The starting design was a helical minibinder of 93 residues, set against a Microbacteriaceae protein containing a restriction system Mrr-like N-terminal domain.

Target: MADRSEFRVFVVEALRALGGSATVLDATKHVWQVHEADLRQSGDLFYTWQYDIRWAAQYLRNNGYLKPVNRDRNHPWELTNAGWEVDVRTLQAPTRGNGER

Starting design: NKKLEEKLKILEELSKKYEVLKERYENGEDAKEILKELREIKKKIKEIAEDDEMYEFFEAESADENNPIAQKILVNMAGTFYLVEKIEEILAQ

A model of the two together, with the target as the first chain:
Amino acid sequence: MADRSEFRVFVVEALRALGGSATVLDATKHVWQVHEADLRQSGDLFYTWQYDIRWAAQYLRNNGYLKPVNRDRNHPWELTNAGWEVDVRTLQAPTRGNGER
Amino acid sequence: NKKLEEKLKILEELSKKYEVLKERYENGEDAKEILKELREIKKKIKEIAEDDEMYEFFEAESADENNPIAQKILVNMAGTFYLVEKIEEILAQ
Repeated sequence: MADRSEFRVFVVEALRALGGSATVLDATKHVWQVHEADLRQSGDLFYTWQYDIRWAAQYLRNNGYLKPVNRDRNHPWELTNAGWEVDVRTLQAPTRGNGER
Repeated sequence: NKKLEEKLKILEELSKKYEVLKERYENGEDAKEILKELREIKKKIKEIAEDDEMYEFFEAESADENNPIAQKILVNMAGTFYLVEKIEEILAQ
């Protein structure tokens, strides 16, 4: 079963598998292709996961693992060098309410 | 894709109902009454999405690069589930 903190890992894994850069569509298709069974067994996450994955991408961007985006147009998600190198286990389950600190 | 179009129209209606309920909640209206109505929306969303309709919906979204209706529906479907969860946690303390 999947939980919300795992989507940070899923995005990094998808982008690594897709060469470091992918459209939102291709990244979400990869996540679905790999994790469909888990998502179907995850209760409400089955209905929210595409929204959640976009928030996971924003978390990664805010922490330097994805490159910034230009809001003038749709942009692919792109790993930084830090995103290529990060141990994905460190991305799971941050302390609630203390993420800024 | 008349079946999908009909389901999208229903989801758009539910999306609008969610926006009204979210605003009422943010304005301090009775959380128990808001939760009751949100649970009905959540139930209807689940019934509509039962047969992988959500995946087909997002495939249609990708065919239209800037589909603001589809984006609003995505946000408000997730928002419905999250507001239900938030209120249930508050009331269960």

All structures and outcomes here were computed from predictions of the interface, not measured.

The binder's second helix placed Lys42 and Lys46 against target Asp44, and Ala49 against target Tyr47. Its third helix reached target Arg40 and Trp32, and the following loop met target Asn74. Its fourth helix lay along the target from Asp44 to Arg54 and also reached Arg4. This design was the first template, the running best from which each mutant was made.

## Mutant 1

Binder tyrosine 55, which rested against target Trp32, was changed to asparagine. The mutant came out ahead in the prediction and became the template. Asn55 kept the Trp32 contact and added a hydrogen bond to target Trp49, a plausible source of the gain. Elsewhere, binder Ser62 gained a hydrogen bond to target Arg54, and binder Leu74 reached target Tyr51.

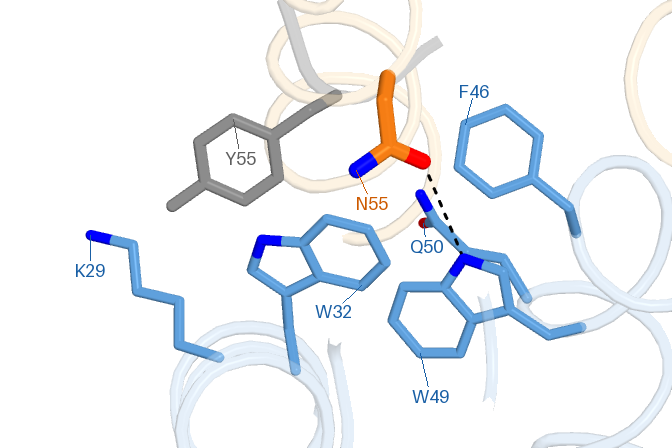
Tyrosine 55 (gray) to asparagine (orange), with target Trp32, Trp49 and neighbors in blue. These views use one predicted model apiece and draw its polar contacts as dashes; the text follows the consensus of the predictions, so the two can differ.

## Mutant 2

Binder alanine 63 was changed to threonine and alanine 78 to glutamine. The first had touched target Leu25, the second target Thr48 and Tyr51. The pair was computed to be strongly unfavorable. No reliable pose emerged, perhaps because one or both sites lacked room for a larger side chain.

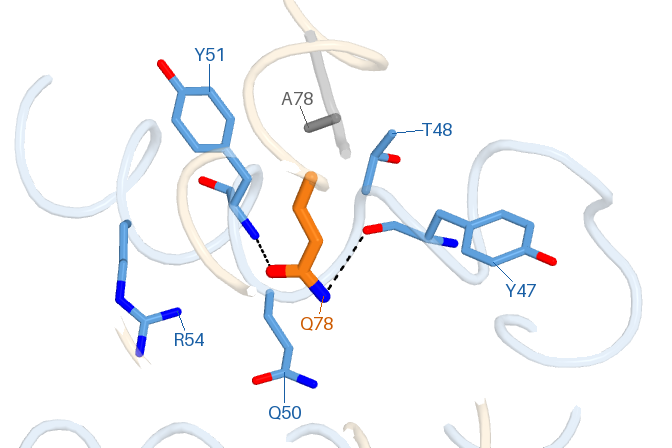
Alanine 78 to glutamine, near target Thr48 and Tyr51.

## Mutant 3

Binder lysine 42, salt-bridged to target Asp44, went to aspartate, while asparagine 55, against target Trp32 and Trp49, went to glutamine. This mutant was predicted to bind far worse and could not be placed with confidence. Repulsion between the two aspartates was a likely cause, though the longer glutamine may also have lost the Trp49 hydrogen bond.

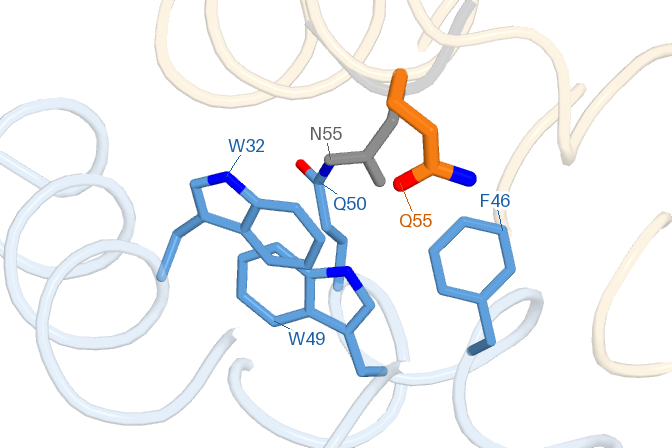
Asparagine 55 to glutamine, overlaid on the template's pose beside target Trp32 and Trp49.

## Mutant 4

The binder changes were alanine 63 to tyrosine, beside target Leu25, and asparagine 66 to leucine, at a loop position with no lasting target contact. The mutant came out far behind in the prediction, its placement uncertain. Crowding by the new ring seemed the likelier cause.

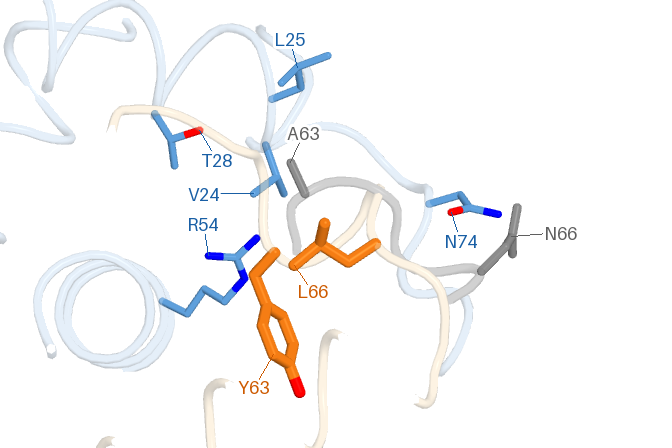
Alanine 63 to tyrosine and asparagine 66 to leucine, overlaid on the template's pose near target Leu25, Arg54 and Asn74.

## Mutant 5

Binder serine 62, hydrogen-bonded to target Arg54, was changed to tryptophan, and alanine 78, against target Thr48 and Tyr51, to histidine. Predicted binding was much worse, and no dependable complex formed. Either ring may have held the helices apart where a small side chain had let them meet.

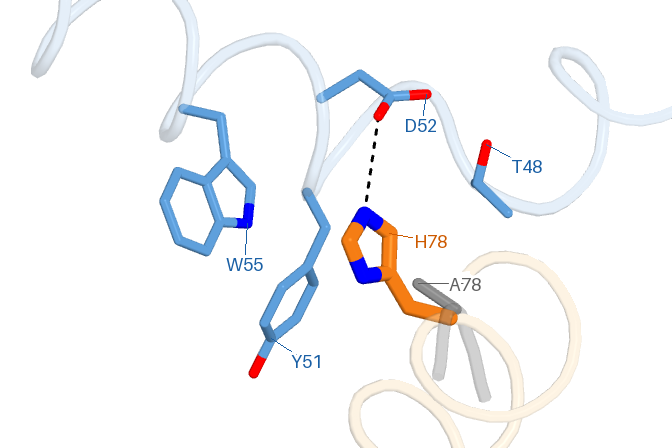
Alanine 78 to histidine, with target Thr48, Tyr51, Asp52 and Trp55.

## Mutant 6

Binder lysine 46, which lay against target Tyr47 in this template, was changed to tyrosine. This single change was computed to be highly unfavorable. With no trustworthy pose, contacts could not explain it, though a rigid ring may have fitted poorly where a flexible chain had been.

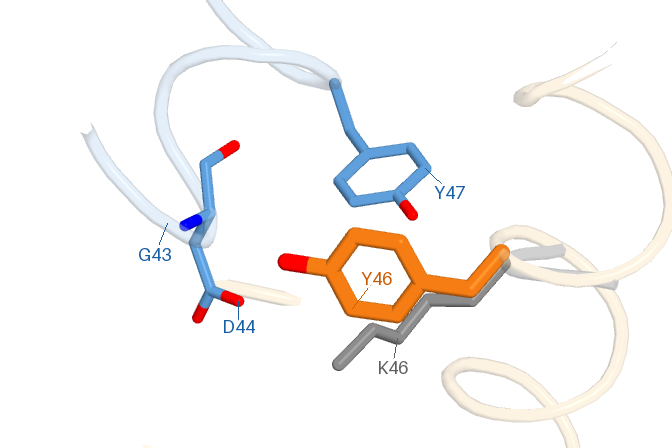
Lysine 46 to tyrosine, overlaid on the template's pose by target Asp44 and Tyr47.

## Mutant 7

Binder phenylalanine 81 went to tyrosine and tyrosine 82 to isoleucine. Phe81 had covered target Asp44, Tyr47 and Thr48, while Tyr82 had touched target Thr48 and Tyr51 and hydrogen-bonded to target Asp52. The prediction put this mutant far behind and left its pose unresolved. Isoleucine could not supply that hydrogen bond, and the added hydroxyl at 81 may have been costly to bury.

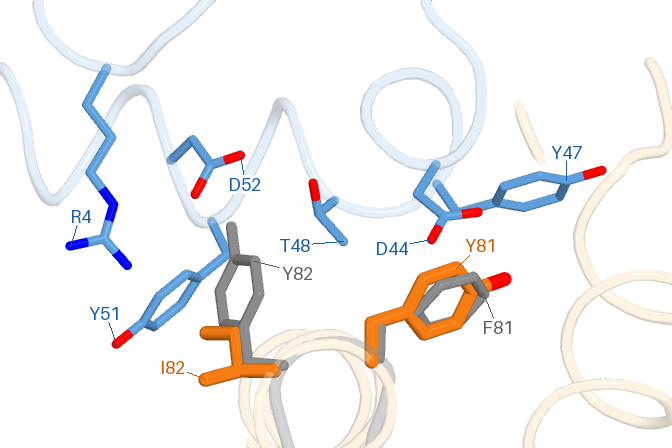
Phenylalanine 81 to tyrosine and tyrosine 82 to isoleucine, overlaid on the template's pose with target Tyr47, Thr48, Tyr51 and Asp52.

## Mutant 8

Binder alanine 63, next to target Leu25, was changed to phenylalanine. The mutant was predicted to bind far worse, with no convincing pose. Made alone, this change suggested that the site had little spare room, even for a hydrophobic group that would otherwise suit leucine.

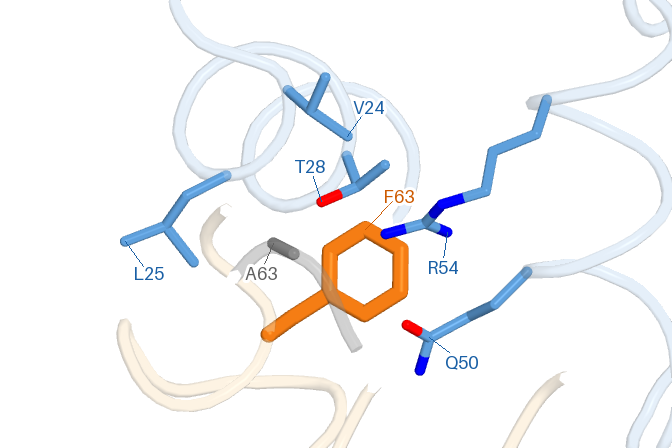
Alanine 63 to phenylalanine, overlaid on the template's pose near target Val24, Leu25 and Thr28.

## Mutant 9

Binder phenylalanine 58, which only grazed target Gln50, went to threonine. Tyrosine 82, against target Thr48, Tyr51 and Asp52, went to asparagine. Together they were computed to be very unfavorable, and the binder's position became uncertain. Asparagine was probably too short to replace the tyrosine, and Phe58 may have supported the binder's own fold.

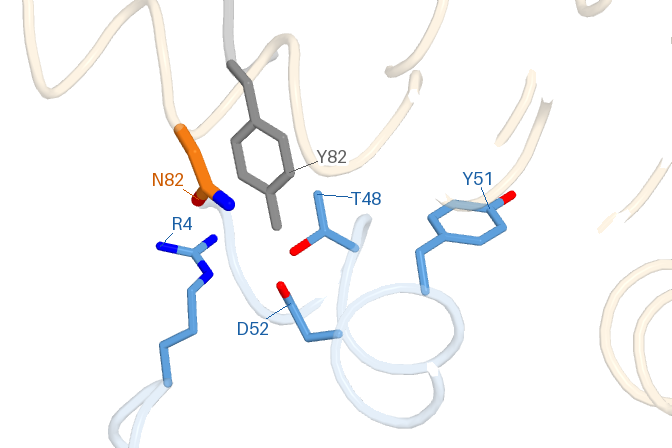
Tyrosine 82 to asparagine, with target Arg4, Thr48, Tyr51 and Asp52.

## Mutant 10

Binder asparagine 55 was changed back to tyrosine, and glutamate 59 to phenylalanine. Asn55 had contacted target Trp32 and Trp49, while Glu59 had touched target Lys29 and made a backbone hydrogen bond with target Gln50. The mutant was predicted to bind better, and both changes were carried forward.

Phe59 nestled among target Thr28, Lys29, Trp32, Trp49 and Gln50. Tyr55 touched target Trp32 and Phe46 and hydrogen-bonded to Trp49 and the Phe46 backbone. Fuller coverage of this aromatic patch probably outweighed the lost hydrogen bond between binder Ser62 and target Arg54. Tyrosine had lacked both its hydrogen bonds in the starting design, so its value may have depended on its neighbor.

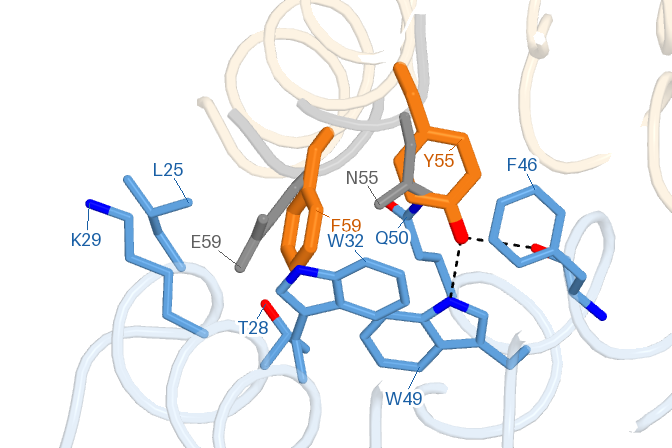
Asparagine 55 to tyrosine and glutamate 59 to phenylalanine, with target Thr28, Trp32, Phe46 and Trp49.

## Mutant 11

Binder aspartate 52, salt-bridged to target Arg40, went to glutamate, and alanine 63, on target Leu25, to proline. The result fell far behind in the prediction, without a reliable pose. Glutamate preserved the charge, so distortion of the third helix by proline was the stronger suspect.

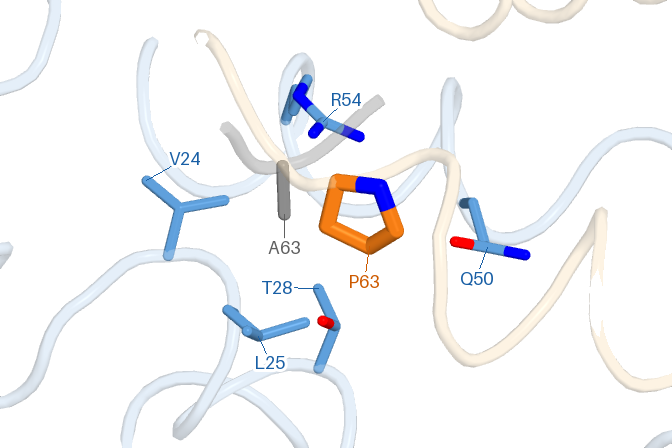
Alanine 63 to proline, near target Val24, Leu25 and Thr28.

## Mutant 12

Binder serine 62 was changed to tryptophan and tyrosine 82 to glutamine. Ser62 had brushed target Gln50 and Arg54, while Tyr82 had hydrogen-bonded to target Arg4 and Asp52 and lain against Thr48 and Tyr51. The combination was computed to be strongly unfavorable. No clear pose remained, which could reflect added bulk at 62, the missing ring at 82, or both.

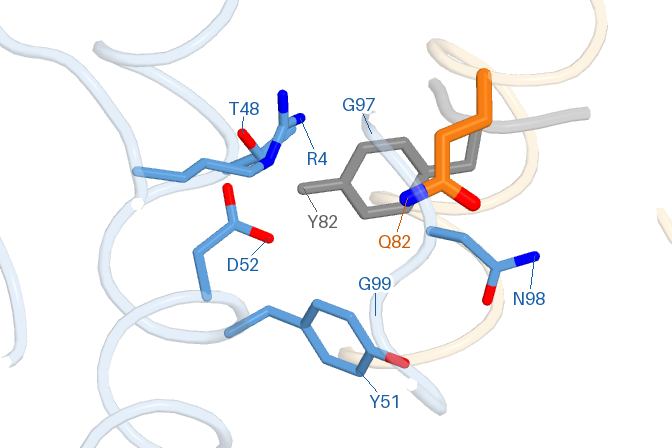
Tyrosine 82 to glutamine, with target Arg4, Thr48, Tyr51 and Asp52.

## Mutant 13

Binder lysine 46 went to methionine and alanine 49 to leucine. Both had touched target Tyr47, and the lysine had also paired with target Asp44. This mutant came out ahead in the prediction and took over as template. Both new side chains rested on Tyr47, and the salt bridge from position 46 was gone. Better hydrophobic cover of the ring may have repaid that loss, though neither change was tested alone.

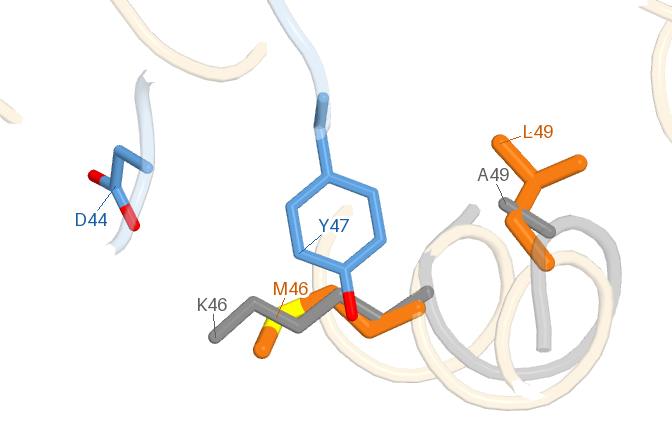
Lysine 46 to methionine and alanine 49 to leucine, beside target Asp44 and Tyr47.

## Mutant 14

Binder leucine 74, against target Gln50 and Tyr51, was changed to arginine, and tyrosine 82 to phenylalanine. Tyr82 had touched target Thr48, Tyr51 and Arg101 and hydrogen-bonded to target Asp52. Binding was predicted to be far worse.

The pose shifted, Arg74 lay close to the likewise positive target Arg54, and binder Val75 lost target Tyr51. Phe82 still met Thr48 and Tyr51 but had no hydroxyl to offer Asp52. Charge repulsion and the missing hydrogen bond may both have contributed.

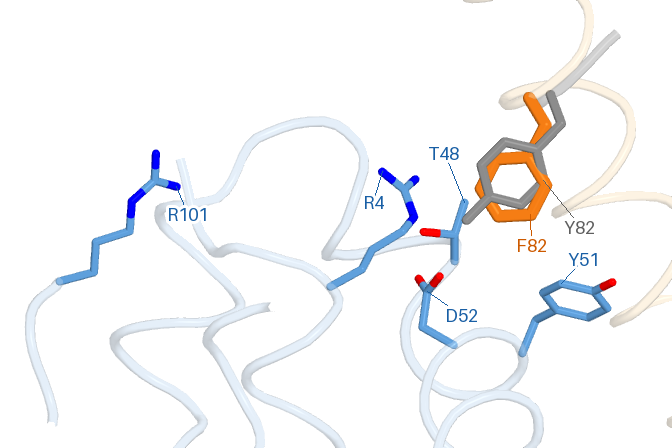
Tyrosine 82 to phenylalanine, with target Thr48, Tyr51, Asp52 and Arg101.

## Mutant 15

Binder aspartate 52, paired with target Arg40, went to leucine. Tyrosine 82, which lay on target Tyr51 and bonded to the target's own Asp52, went to glutamine. The mutant came out far behind in the prediction and had no settled placement. It had given up both a salt bridge and an aromatic contact, and either loss could have been responsible.

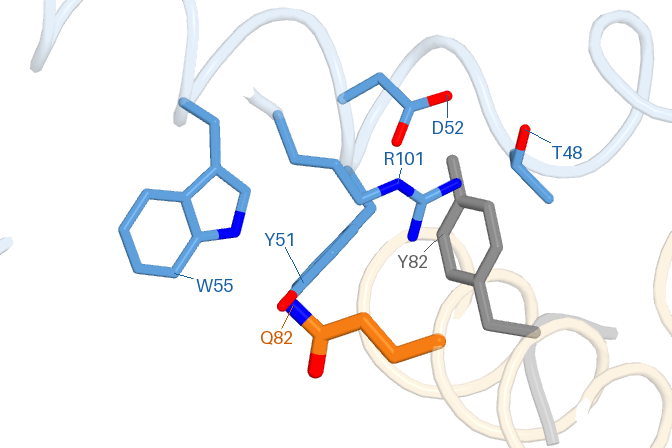
Tyrosine 82 to glutamine, overlaid on the template's pose near target Thr48, Tyr51 and Asp52.

## Mutant 16

Binder alanine 60, in faint contact with target Leu25, was changed to leucine. The prediction came out about level, and the template was kept. Leu60 only skimmed target Leu25 and Lys29, suggesting a rim position with room for bulk but little to gain from it.

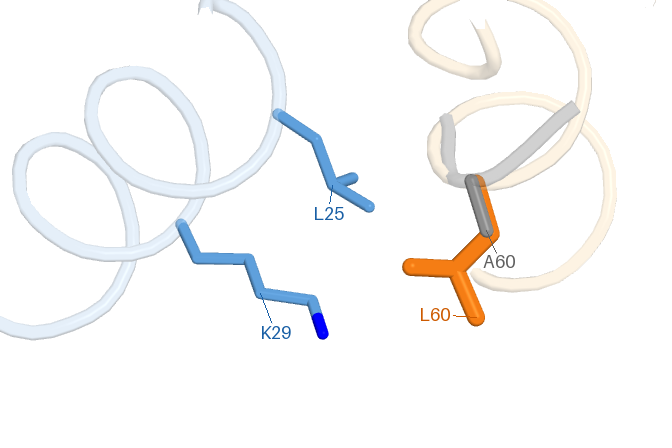
Alanine 60 to leucine, beside target Leu25 and Lys29.

## Mutant 17

Binder phenylalanine 59, against target Thr28, Lys29, Trp49 and Gln50, went to leucine. Glutamate 85, by then without a consistent target partner, went to alanine. The pair was computed to be favorable and entered the template.

Leu59 touched target Thr28, Trp32, Trp49 and Gln50, and binder Ala63 now reached Thr28 too. The smaller leucine may have let the helix sit closer. Ala85 made no lasting contact, but an indirect contribution could not be excluded.

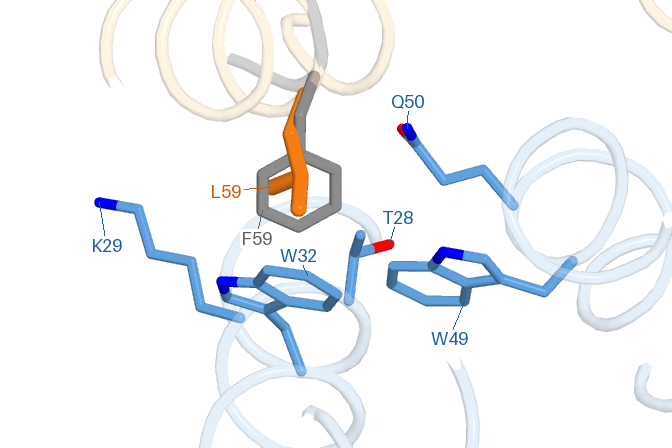
Phenylalanine 59 to leucine, among target Thr28, Trp32, Trp49 and Gln50.

## Mutant 18

Binder methionine 77 was changed to arginine and phenylalanine 81 to lysine. Both had lain against target Tyr47, and Phe81 also against target Asp44 and Thr48. This mutant was predicted to bind much worse and yielded no credible pose. Charged groups were probably poor substitutes in the hydrophobic cluster around Tyr47, even with Asp44 nearby.

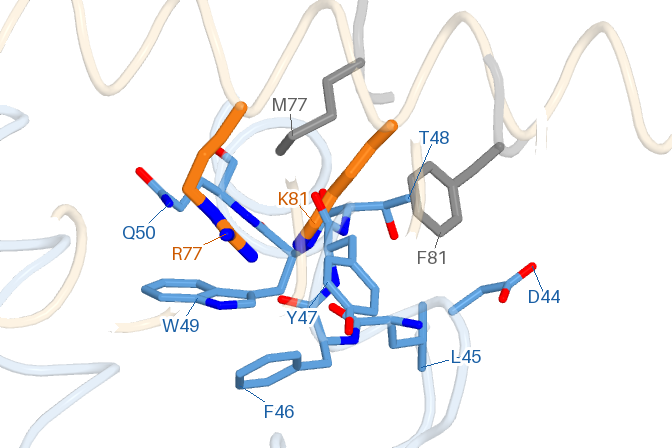
Methionine 77 to arginine and phenylalanine 81 to lysine, overlaid on the template's pose with target Asp44, Tyr47 and Thr48.

## The final design and what the target favors

Mutant 17 was the best overall and was predicted to bind far better than the start. It differed from the start by Met46, Leu49, Leu59 and Ala85.

Final design: NKKLEEKLKILEELSKKYEVLKERYENGEDAKEILKELREIKKKIMEILEDDEMYEFFLAESADENNPIAQKILVNMAGTFYLVAKIEEILAQ

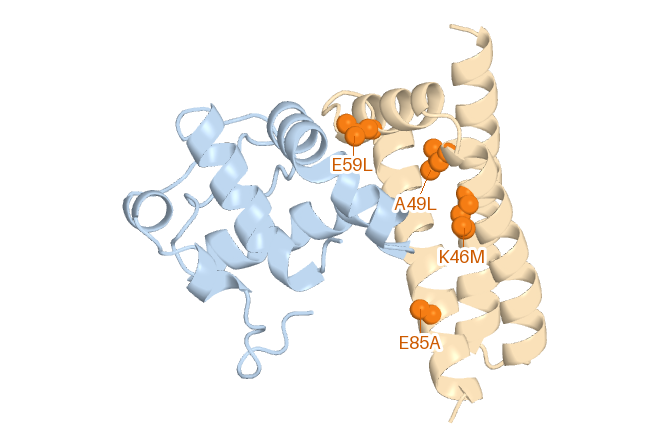
The final complex, with the target pale blue, the binder pale orange and side chains that differ from the start as orange spheres.

The predictions favored hydrophobic cover for the target's aromatic residues. Binder Met46, Leu49, Met77 and Phe81 gathered around target Tyr47, and binder Leu74, Val75, Ala78 and Tyr82 around target Tyr51. Target Trp32 and Trp49 were best served by leucine at binder position 59 and a side chain at 55 that hydrogen-bonded to Trp49.

The favored designs also kept polar links from binder Lys42 to target Asp44, binder Asp52 to target Arg40, and binder Tyr82 to target Asp52, though none was tested in isolation. They retained small side chains at binder positions 62, 63 and 78.

The clearest things to avoid in the binder, by these predictions, were phenylalanine at 63 and tyrosine at 46. Paired changes also argued against bulk at 62 or 78, threonine or proline at 63, negative charge at 42, positive charge at 74, 77 or 81, and replacing Tyr82.